Antibody recognition of ribosomal protein bL17

The target was bL17, a protein of the large ribosomal subunit, from a Clostridiales bacterium. Its site was a mostly helical surface where basic side chains lay among hydrophobic ones, and the binder was an antibody Fv. All structures and binding effects described here were computed, and would need to be confirmed by experiment.

Target sequence: MFGKRKLGKTSAQRKAMLRQQVTDFLRDGKLETTYTRAKEVQPIAEKMIGLAKKGGLANYRNALSFITDEDVAKMLFDETSKKYAERNGGYTRVTRIGVRRGDAAEMAVIELV

Starting antibody: VH: QVQLVQSGAEVKKPGSSVKVSCKASGGLISINGVSWVRQAPGQGLEWMGWIQPMLRDINYAQKFQGRVIITADESSNTAYMELNSLKSEDTAVYYCAKWSTRLLIGSVLIDTQVLDIWGQGTMVTVSS VL: DIVLTQTPLSLPVSLGDQASISCRSSQSLLHSDGNTYLHWYLQKPGQSPKLLIYKVSNRFSGVPDRFSGSGSGTDFTLKISRVEAEDLGVYFCSQLTDDDIITFGAGTKLELK

Computed backbone of the complex, before any changes:
């Protein structure tokens, strides 16, 4: 669902942060963050894995248009995709891990399965 | 090679709506955004808005807010621009363009934020 | 919205001339990520616009080295060292900043005397 959220500068900054979080998650295989953030990262990470499973230069270039670190994109296409060759979707899991003290934000871990 | 192919020319009456399609091949609109830009006869370029489906991001130029609806169908790799309540001054060529936030240029990944591939344009004529 | 003012609006030339086109913005184009997304497009007669110069000074793929861009902040210039017939058309500058709003200059028509 596409909302008309966003005010200019805030929108660009949020998109840049999300791009970096997805890249970090794909690099590390795990990311601890708020539950809301984990649910934003999850569908994007799964789309990136889907591209890597398809392979080829066109899909690699599409992944690079989003992923901030070329080494991560290369690892995704050369190594990570092979883990999921026989799997169709469901490459990630979000697990709630309680609340954060300062602001009581619901925390979660997103991880590759 | 990425290509954007737009729907054919349309003649519309004032007060009606038009919906222009933009089908991508060789690339995925879900990952790279699509902008819509129009050009009235003899005039310059006017950005209307964009959509980036993967990031659930839609943005409209102030002038068109409330009249324009930009959507995407990822299964057909097609973006759409609908302009409502047409007036004679809406007569223009309507372009879609691939919005590329980053490009691999040579072997280097570069932040660009460019409109690097443009459709052929769709002439929309609004006349009584 | 950021206004881009191009001068001149019409630039008559002879083939082989040097040409210079100015684009001035109503405010700084420095993006929060440190980049300046000031681009130049060329629209040849009867054609769609094509990207010519990205991020102030970088020639896009296939663009001859007779094209050069420069500038910073609010003041930007496109130069053509030796105009050829294929360079005729309308040149537009464009910008994007943190508000994710694109605007174009009004265009400069490069035409034969």

Residues are numbered sequentially along each chain, not by an antibody convention. In the starting model, heavy-chain M54 and L55 of CDR-H2 lay against a patch formed by target K15, L18, I44, K47, M48 and F66. CDR-H1 met target K47, L51, N62 and S65, while CDR-H3 reached R19, L64 and T68. Heavy-chain D57 and light-chain D100 formed salt bridges with target K15, and heavy-chain framework residue E74 paired with target K47.

Each candidate was built from, and compared with, the reference: the best design up to that point, initially the starting antibody.

1. Our model estimated that heavy-chain R102->N, in CDR-H3, left binding essentially unchanged. The arginine had rested against target T68 and hydrogen-bonded to its backbone, whereas the asparagine only grazed R19, L64, S65 and I67. New contacts elsewhere, including a hydrogen bond from heavy-chain S30 to target K47, may have offset the loss. The substitution was not kept.

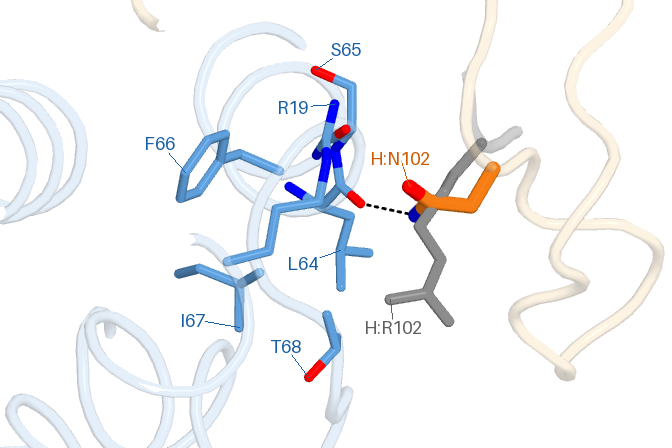
Heavy-chain R102->N near target R19 and L64 to T68, with the old side chain gray, the new one orange and target residues blue. The close-ups each come from a single predicted structure, whose polar contacts are dashed; a bond that most other predictions lack is treated as absent in the text.

2. With heavy-chain L55->T in place, predicted binding was far weaker than for the reference. This CDR-H2 leucine had nestled against target K15, L18 and F66; with threonine, the complex could not be modelled reliably. Threonine is shorter, more polar and branched close to the backbone, so it probably could not cover this nonpolar surface. Leucine stayed.

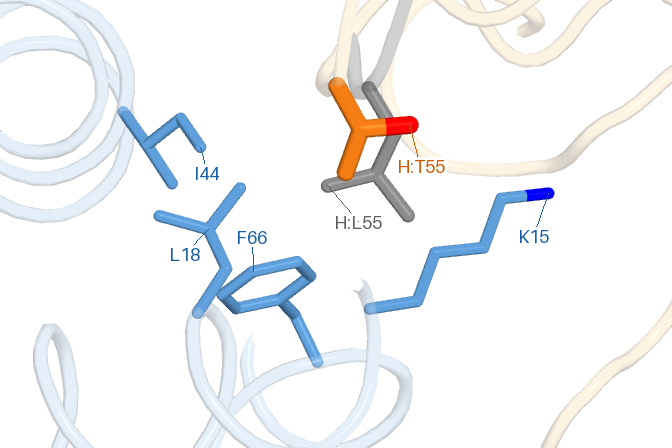
Heavy-chain L55->T beside target K15, L18, I44 and F66.

3. When heavy-chain L28->Y, L55->Y and D57->Q were made together, binding was expected to be comparable. In CDR-H1, Y28 exchanged contact with target N62 for L51 and a hydrogen bond to N59. Heavy-chain Y55 retained the leucine's partners and hydrogen-bonded to target R19, suggesting that there was room for a ring. Heavy-chain Q57 replaced the salt bridge with hydrogen bonds to target S11 and K15. Gains and losses may have cancelled, and the set was not adopted.

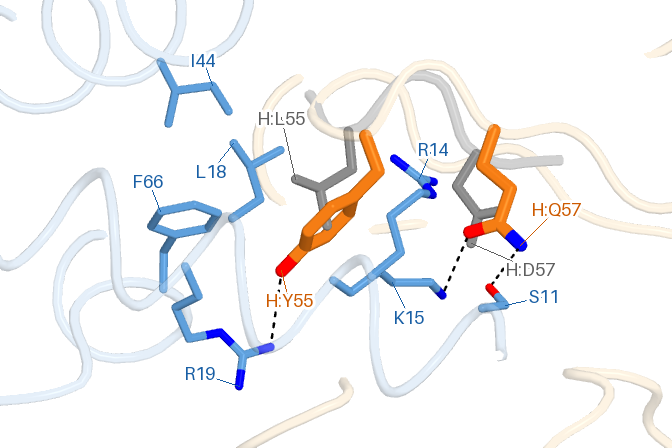
Heavy-chain L55->Y and D57->Q among target S11, K15, L18, R19 and F66.

4. The model estimated that heavy-chain S107->N made little difference to binding. This CDR-H3 serine had only brushed target E70, and the asparagine found no lasting partner, as might be expected at the rim of an interface. Heavy-chain R102 also lost its hold on target T68, at no evident cost. The reference stood.

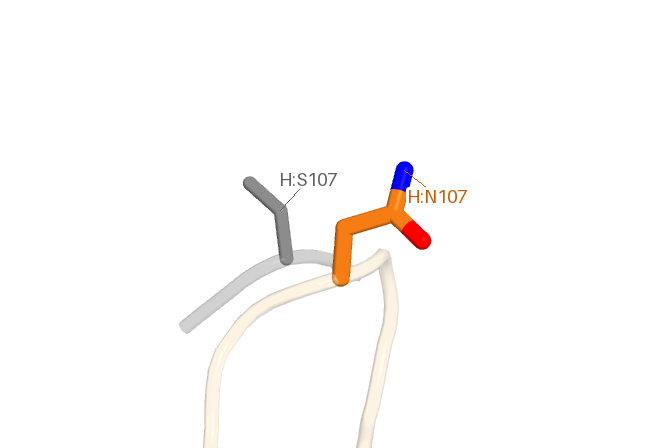
Heavy-chain S107->N, with no target residue near enough to be drawn.

5. With light-chain D98->W in CDR-L3, computed binding was weaker. The aspartate had made only glancing contact with target A12, and the tryptophan made no persistent contact. The antibody shifted on the target, gaining some heavy-chain contacts but losing the hydrogen bond from heavy-chain T101 to target R19. The bulky ring may have disturbed the fit without finding a surface to bury itself against, and it was discarded.

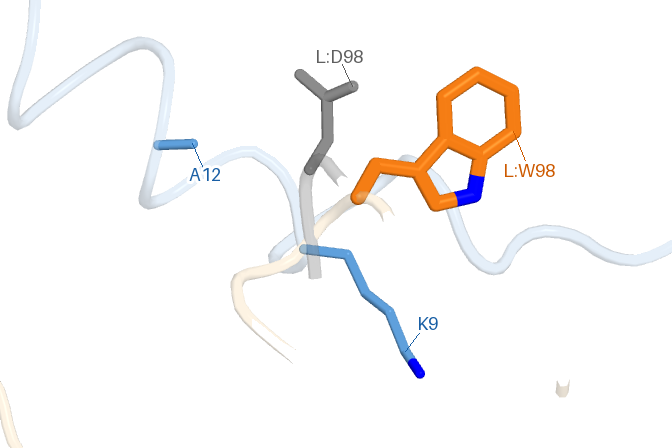
Light-chain D98->W near target K9 and A12.

6. When heavy-chain I31->L was made in CDR-H1, binding was likely to be poorer. Isoleucine had lain against target K47 and L51; leucine kept L51 but traded K47 for N62. The two isomers are similarly hydrophobic, which pointed to shape as the cause. Isoleucine was retained.

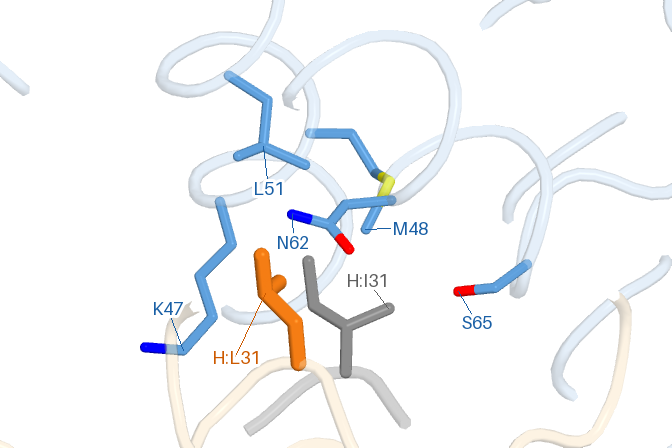
Heavy-chain I31->L among target K47, M48, L51, N62 and S65.

7. Our model estimated that heavy-chain L55->T and I58->L, with light-chain D98->S, greatly diminished binding. No dependable docked arrangement emerged. Heavy-chain I58 and light-chain D98 had had little or no contact with the target, and the threonine had caused the same failure alone in candidate 2. It was therefore a sufficient explanation, leaving the other two substitutions unjudged. None was kept.

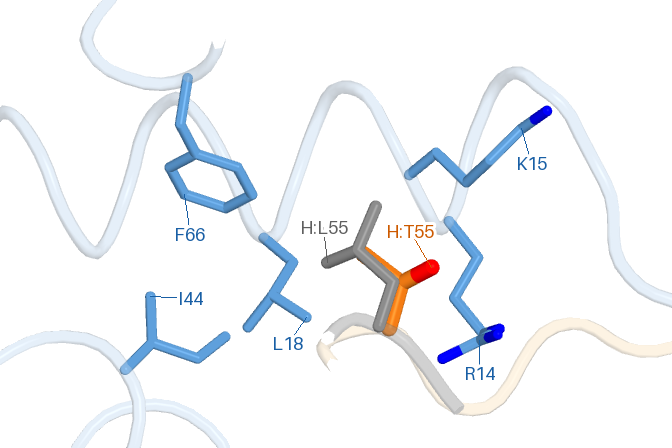
Heavy-chain L55->T with target R14, K15, L18, I44 and F66.

8. With heavy-chain R56->N and D57->G and light-chain S32->N in place, modelled binding fell below that of the reference. Heavy-chain position 56 stayed clear of the target, and light-chain position 32, in CDR-L1, remained at the fringe near target Q13. The clearest change was that glycine removed the salt bridge and side-chain contact between heavy-chain D57 and target K15. That was a plausible cause, though this candidate did not isolate it, and the set was dropped.

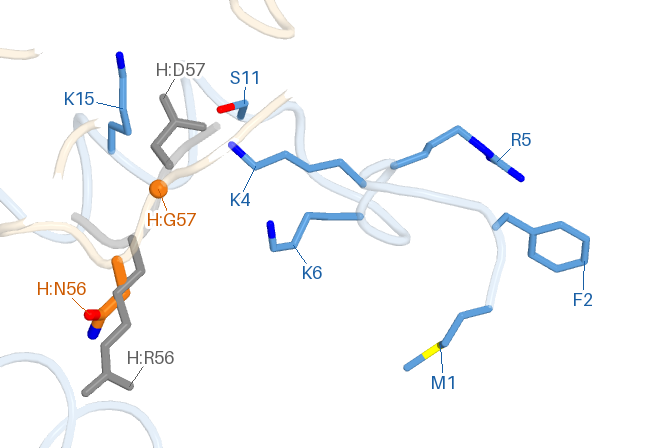
Heavy-chain D57->G and R56->N near target S11, K15 and the target's N-terminal residues.

9. When heavy-chain P53->G, D57->T and L109->F were combined, binding was expected to be far poorer, and the model could not settle on a complex. Proline had made no steady contact but may have braced CDR-H2. Threonine lacked the charge that had paired with target K15, and phenylalanine added bulk where the CDR-H3 leucine had met target L64. Any of these could have contributed, so the reference kept all three original residues.

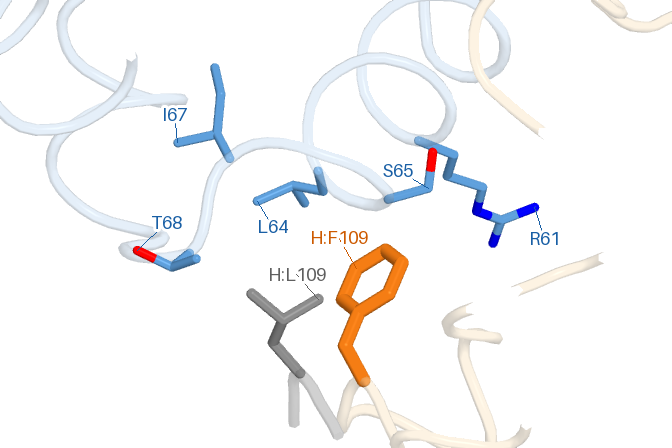
Heavy-chain L109->F near target R61, L64, S65, I67 and T68.

10. The model estimated that heavy-chain I31->L and N32->K, with light-chain D99->G, sharply reduced binding. No trustworthy structure resulted. Beyond the leucine already tested in candidate 6, lysine replaced an asparagine that had hydrogen-bonded to target S65, bringing positive charge toward an already basic surface. Light-chain D99 had had no stable partner, although glycine might have loosened its loop. The shares could not be separated, and the candidate was set aside.

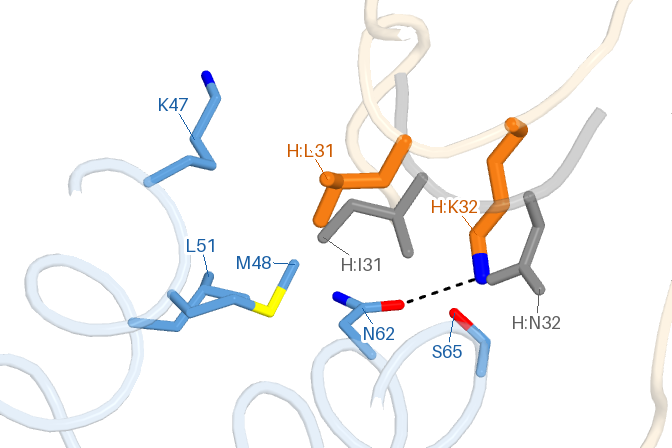
Heavy-chain I31->L and N32->K beside target K47, M48, L51, N62 and S65.

11. With heavy-chain I31->L and R56->L and light-chain D98->N in place, predicted binding was weaker. Heavy-chain L31 now met target M48 and N62 instead of K47 and L51, and light-chain N98 remained peripheral. The CDR-H2 backbone gained hydrogen bonds to target R14, but heavy-chain M54 lost contact with target M48. The result resembled that of I31->L alone, and nothing was carried forward.

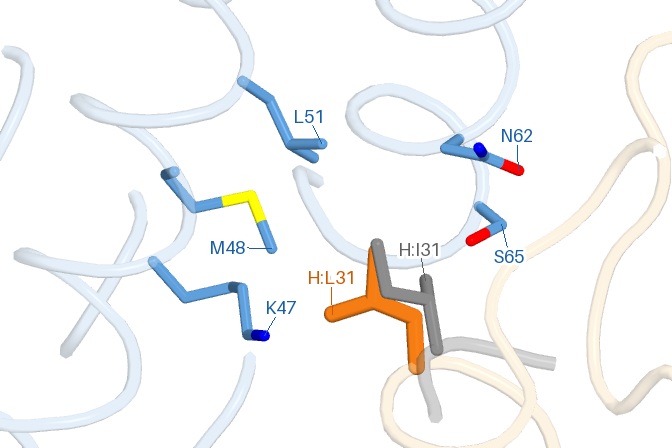
Heavy-chain I31->L with target K47, M48, L51, N62 and S65.

12. When heavy-chain L104->F was made in CDR-H3, binding was likely to be better. Leucine had scarcely reached target L64, whereas phenylalanine lay against both L64 and R61. A broad ring can cover a leucine and the flank of an arginine, which probably explained the gain. Nearby, heavy-chain R102 moved from target T68 to the backbone of L64, and heavy-chain T101 lost its hydrogen bond to target R19. This candidate became the reference.

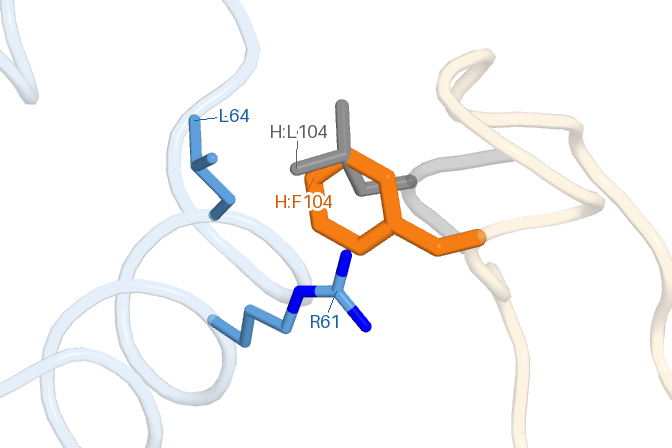
Heavy-chain L104->F beside target R61 and L64.

13. Our model estimated that heavy-chain D57->G, now on its own, diminished binding. The salt bridge and side-chain contact with target K15 disappeared, and a new hydrogen bond from light-chain D99 to the backbone of target S11 did not make up for them. Together with the tolerated glutamine in candidate 3, this suggested that the position needed a side chain able to engage the lysine, though perhaps not a charged one. Aspartate stayed.

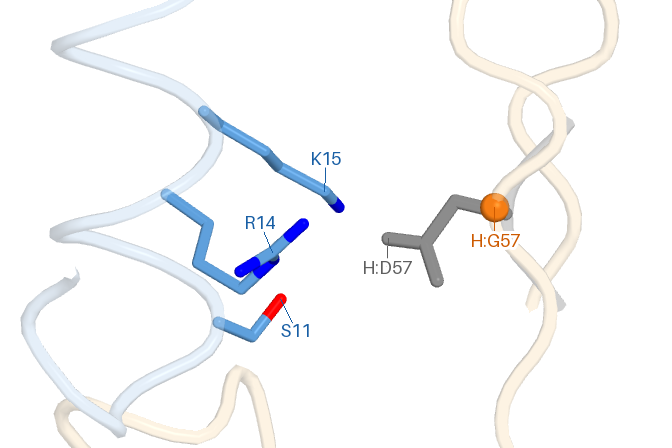
Heavy-chain D57->G near target S11, R14 and K15.

14. With heavy-chain R102->Y, F104->V and L109->V in place, computed binding was far weaker. The tyrosine made extensive contacts, hydrogen-bonding to target R19 and the backbone from L64 to F66. However, heavy-chain V104 no longer reached target R61, and heavy-chain V109 left target L64 for T68. Shrinking both hydrophobic side chains may have outweighed anything the tyrosine offered, although the contacts did not fully explain so large a drop. The reference was unchanged.

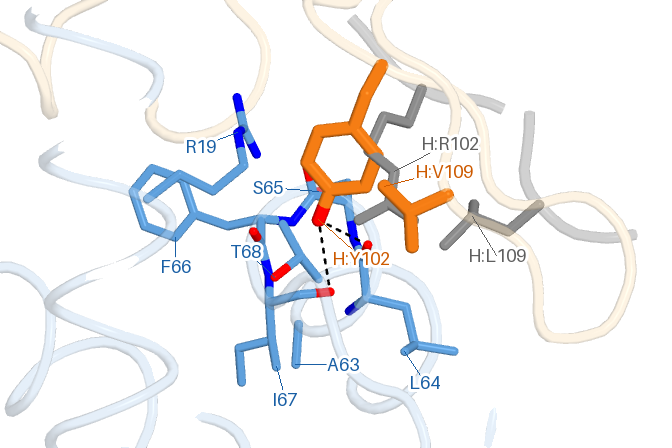
Heavy-chain R102->Y and L109->V around target R19 and A63 to T68.

15. When heavy-chain M54->I and L109->I were combined with light-chain D100->E, binding was expected to improve. Heavy-chain I54 kept target I44, K47 and F66 while releasing M48, and heavy-chain I109 moved from target L64 to E70. The longer light-chain E100 preserved the salt bridge to target K15 and the hydrogen bond to S11, and added close contact with S11 and A12, including a hydrogen bond to the A12 backbone. Heavy-chain L28 and T101 also gained hydrogen bonds, to target N62 and S65 respectively. No single substitution could be credited, and all three entered the new reference.

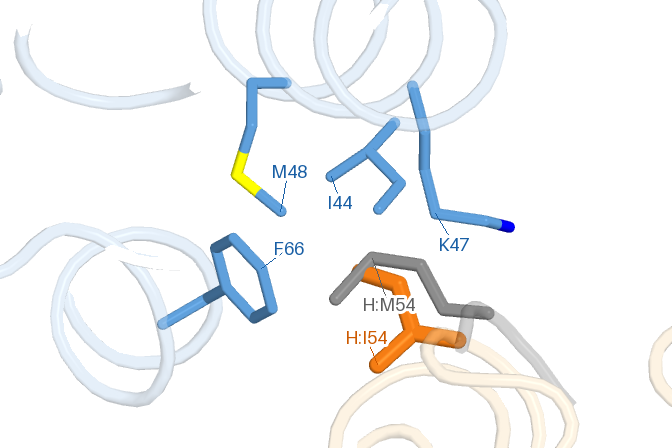
Heavy-chain M54->I among target I44, K47, M48 and F66.

16. The model estimated that heavy-chain G27->Y, S30->K and L55->I severely diminished binding, leaving no credible complex. The CDR-H1 glycine and serine had only skimmed target N62 and K47; tyrosine might have strained the loop, and lysine might have repelled K47. Isoleucine, like threonine, branches near the backbone and may have fitted poorly against target L18 and F66. These explanations remained unresolved, and the set was not kept.

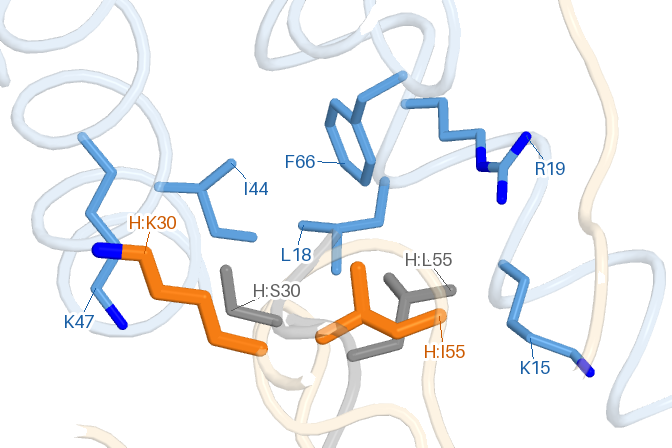
Heavy-chain L55->I and S30->K near target K15, L18, R19, I44, K47 and F66.

17. With heavy-chain L55->F in place, predicted binding was stronger than for the reference. Phenylalanine met the same target residues as leucine, K15, L18 and F66, although neighbouring heavy-chain I54 lost touch with target K47. With no new partner gained, the benefit probably came from fuller coverage of the same nonpolar patch, consistent with the tyrosine accommodated in candidate 3. The substitution was kept.

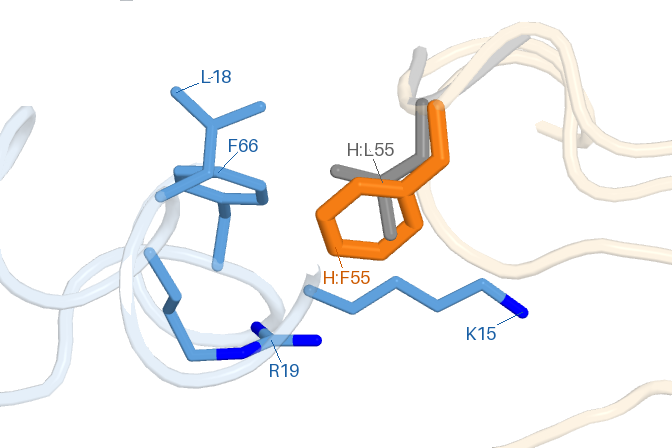
Heavy-chain L55->F against target K15, L18, R19 and F66.

Candidate 17 was the best design overall, with a confidently modelled interface and predicted binding far stronger than at the start. It carried heavy-chain M54->I, L55->F, L104->F and L109->I, and light-chain D100->E.

Final antibody: VH: QVQLVQSGAEVKKPGSSVKVSCKASGGLISINGVSWVRQAPGQGLEWMGWIQPIFRDINYAQKFQGRVIITADESSNTAYMELNSLKSEDTAVYYCAKWSTRLFIGSVIIDTQVLDIWGQGTMVTVSS VL: DIVLTQTPLSLPVSLGDQASISCRSSQSLLHSDGNTYLHWYLQKPGQSPKLLIYKVSNRFSGVPDRFSGSGSGTDFTLKISRVEAEDLGVYFCSQLTDDEIITFGAGTKLELK

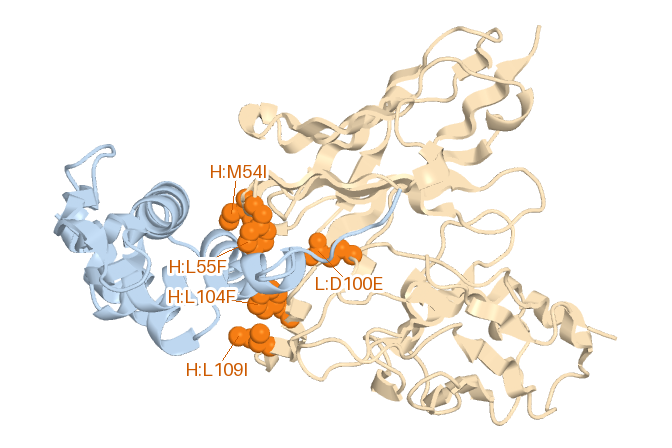
The final complex, with the target pale blue, the antibody pale orange and side chains that differ from the start as orange spheres.

For this target, the predictions favored aromatic side chains at two places: phenylalanine at heavy-chain 55, against target K15, L18 and F66, and at heavy-chain 104, against target R61 and L64. Aliphatic residues supported them. Isoleucine was preferred to leucine at heavy-chain 31, near target K47, and isoleucines at heavy-chain 54 and 109 suited target I44/F66 and L64/E70, although they were tested only as part of a group. The favored design also met the target's lysines with acidic side chains, heavy-chain D57 and light-chain E100 at K15 and the unvaried heavy-chain E74 at K47. Heavy-chain 102 and 107 appeared more forgiving.

The predictions argued against threonine at heavy-chain 55, glycine at heavy-chain 57 and tryptophan at light-chain 98. Less certainly, because the evidence came from combinations, they disfavored isoleucine at heavy-chain 55, lysines in CDR-H1 and valines at heavy-chain 104 and 109. Overall, they favored filling the target's nonpolar patches with well-shaped side chains while keeping its K15 engaged by polar partners.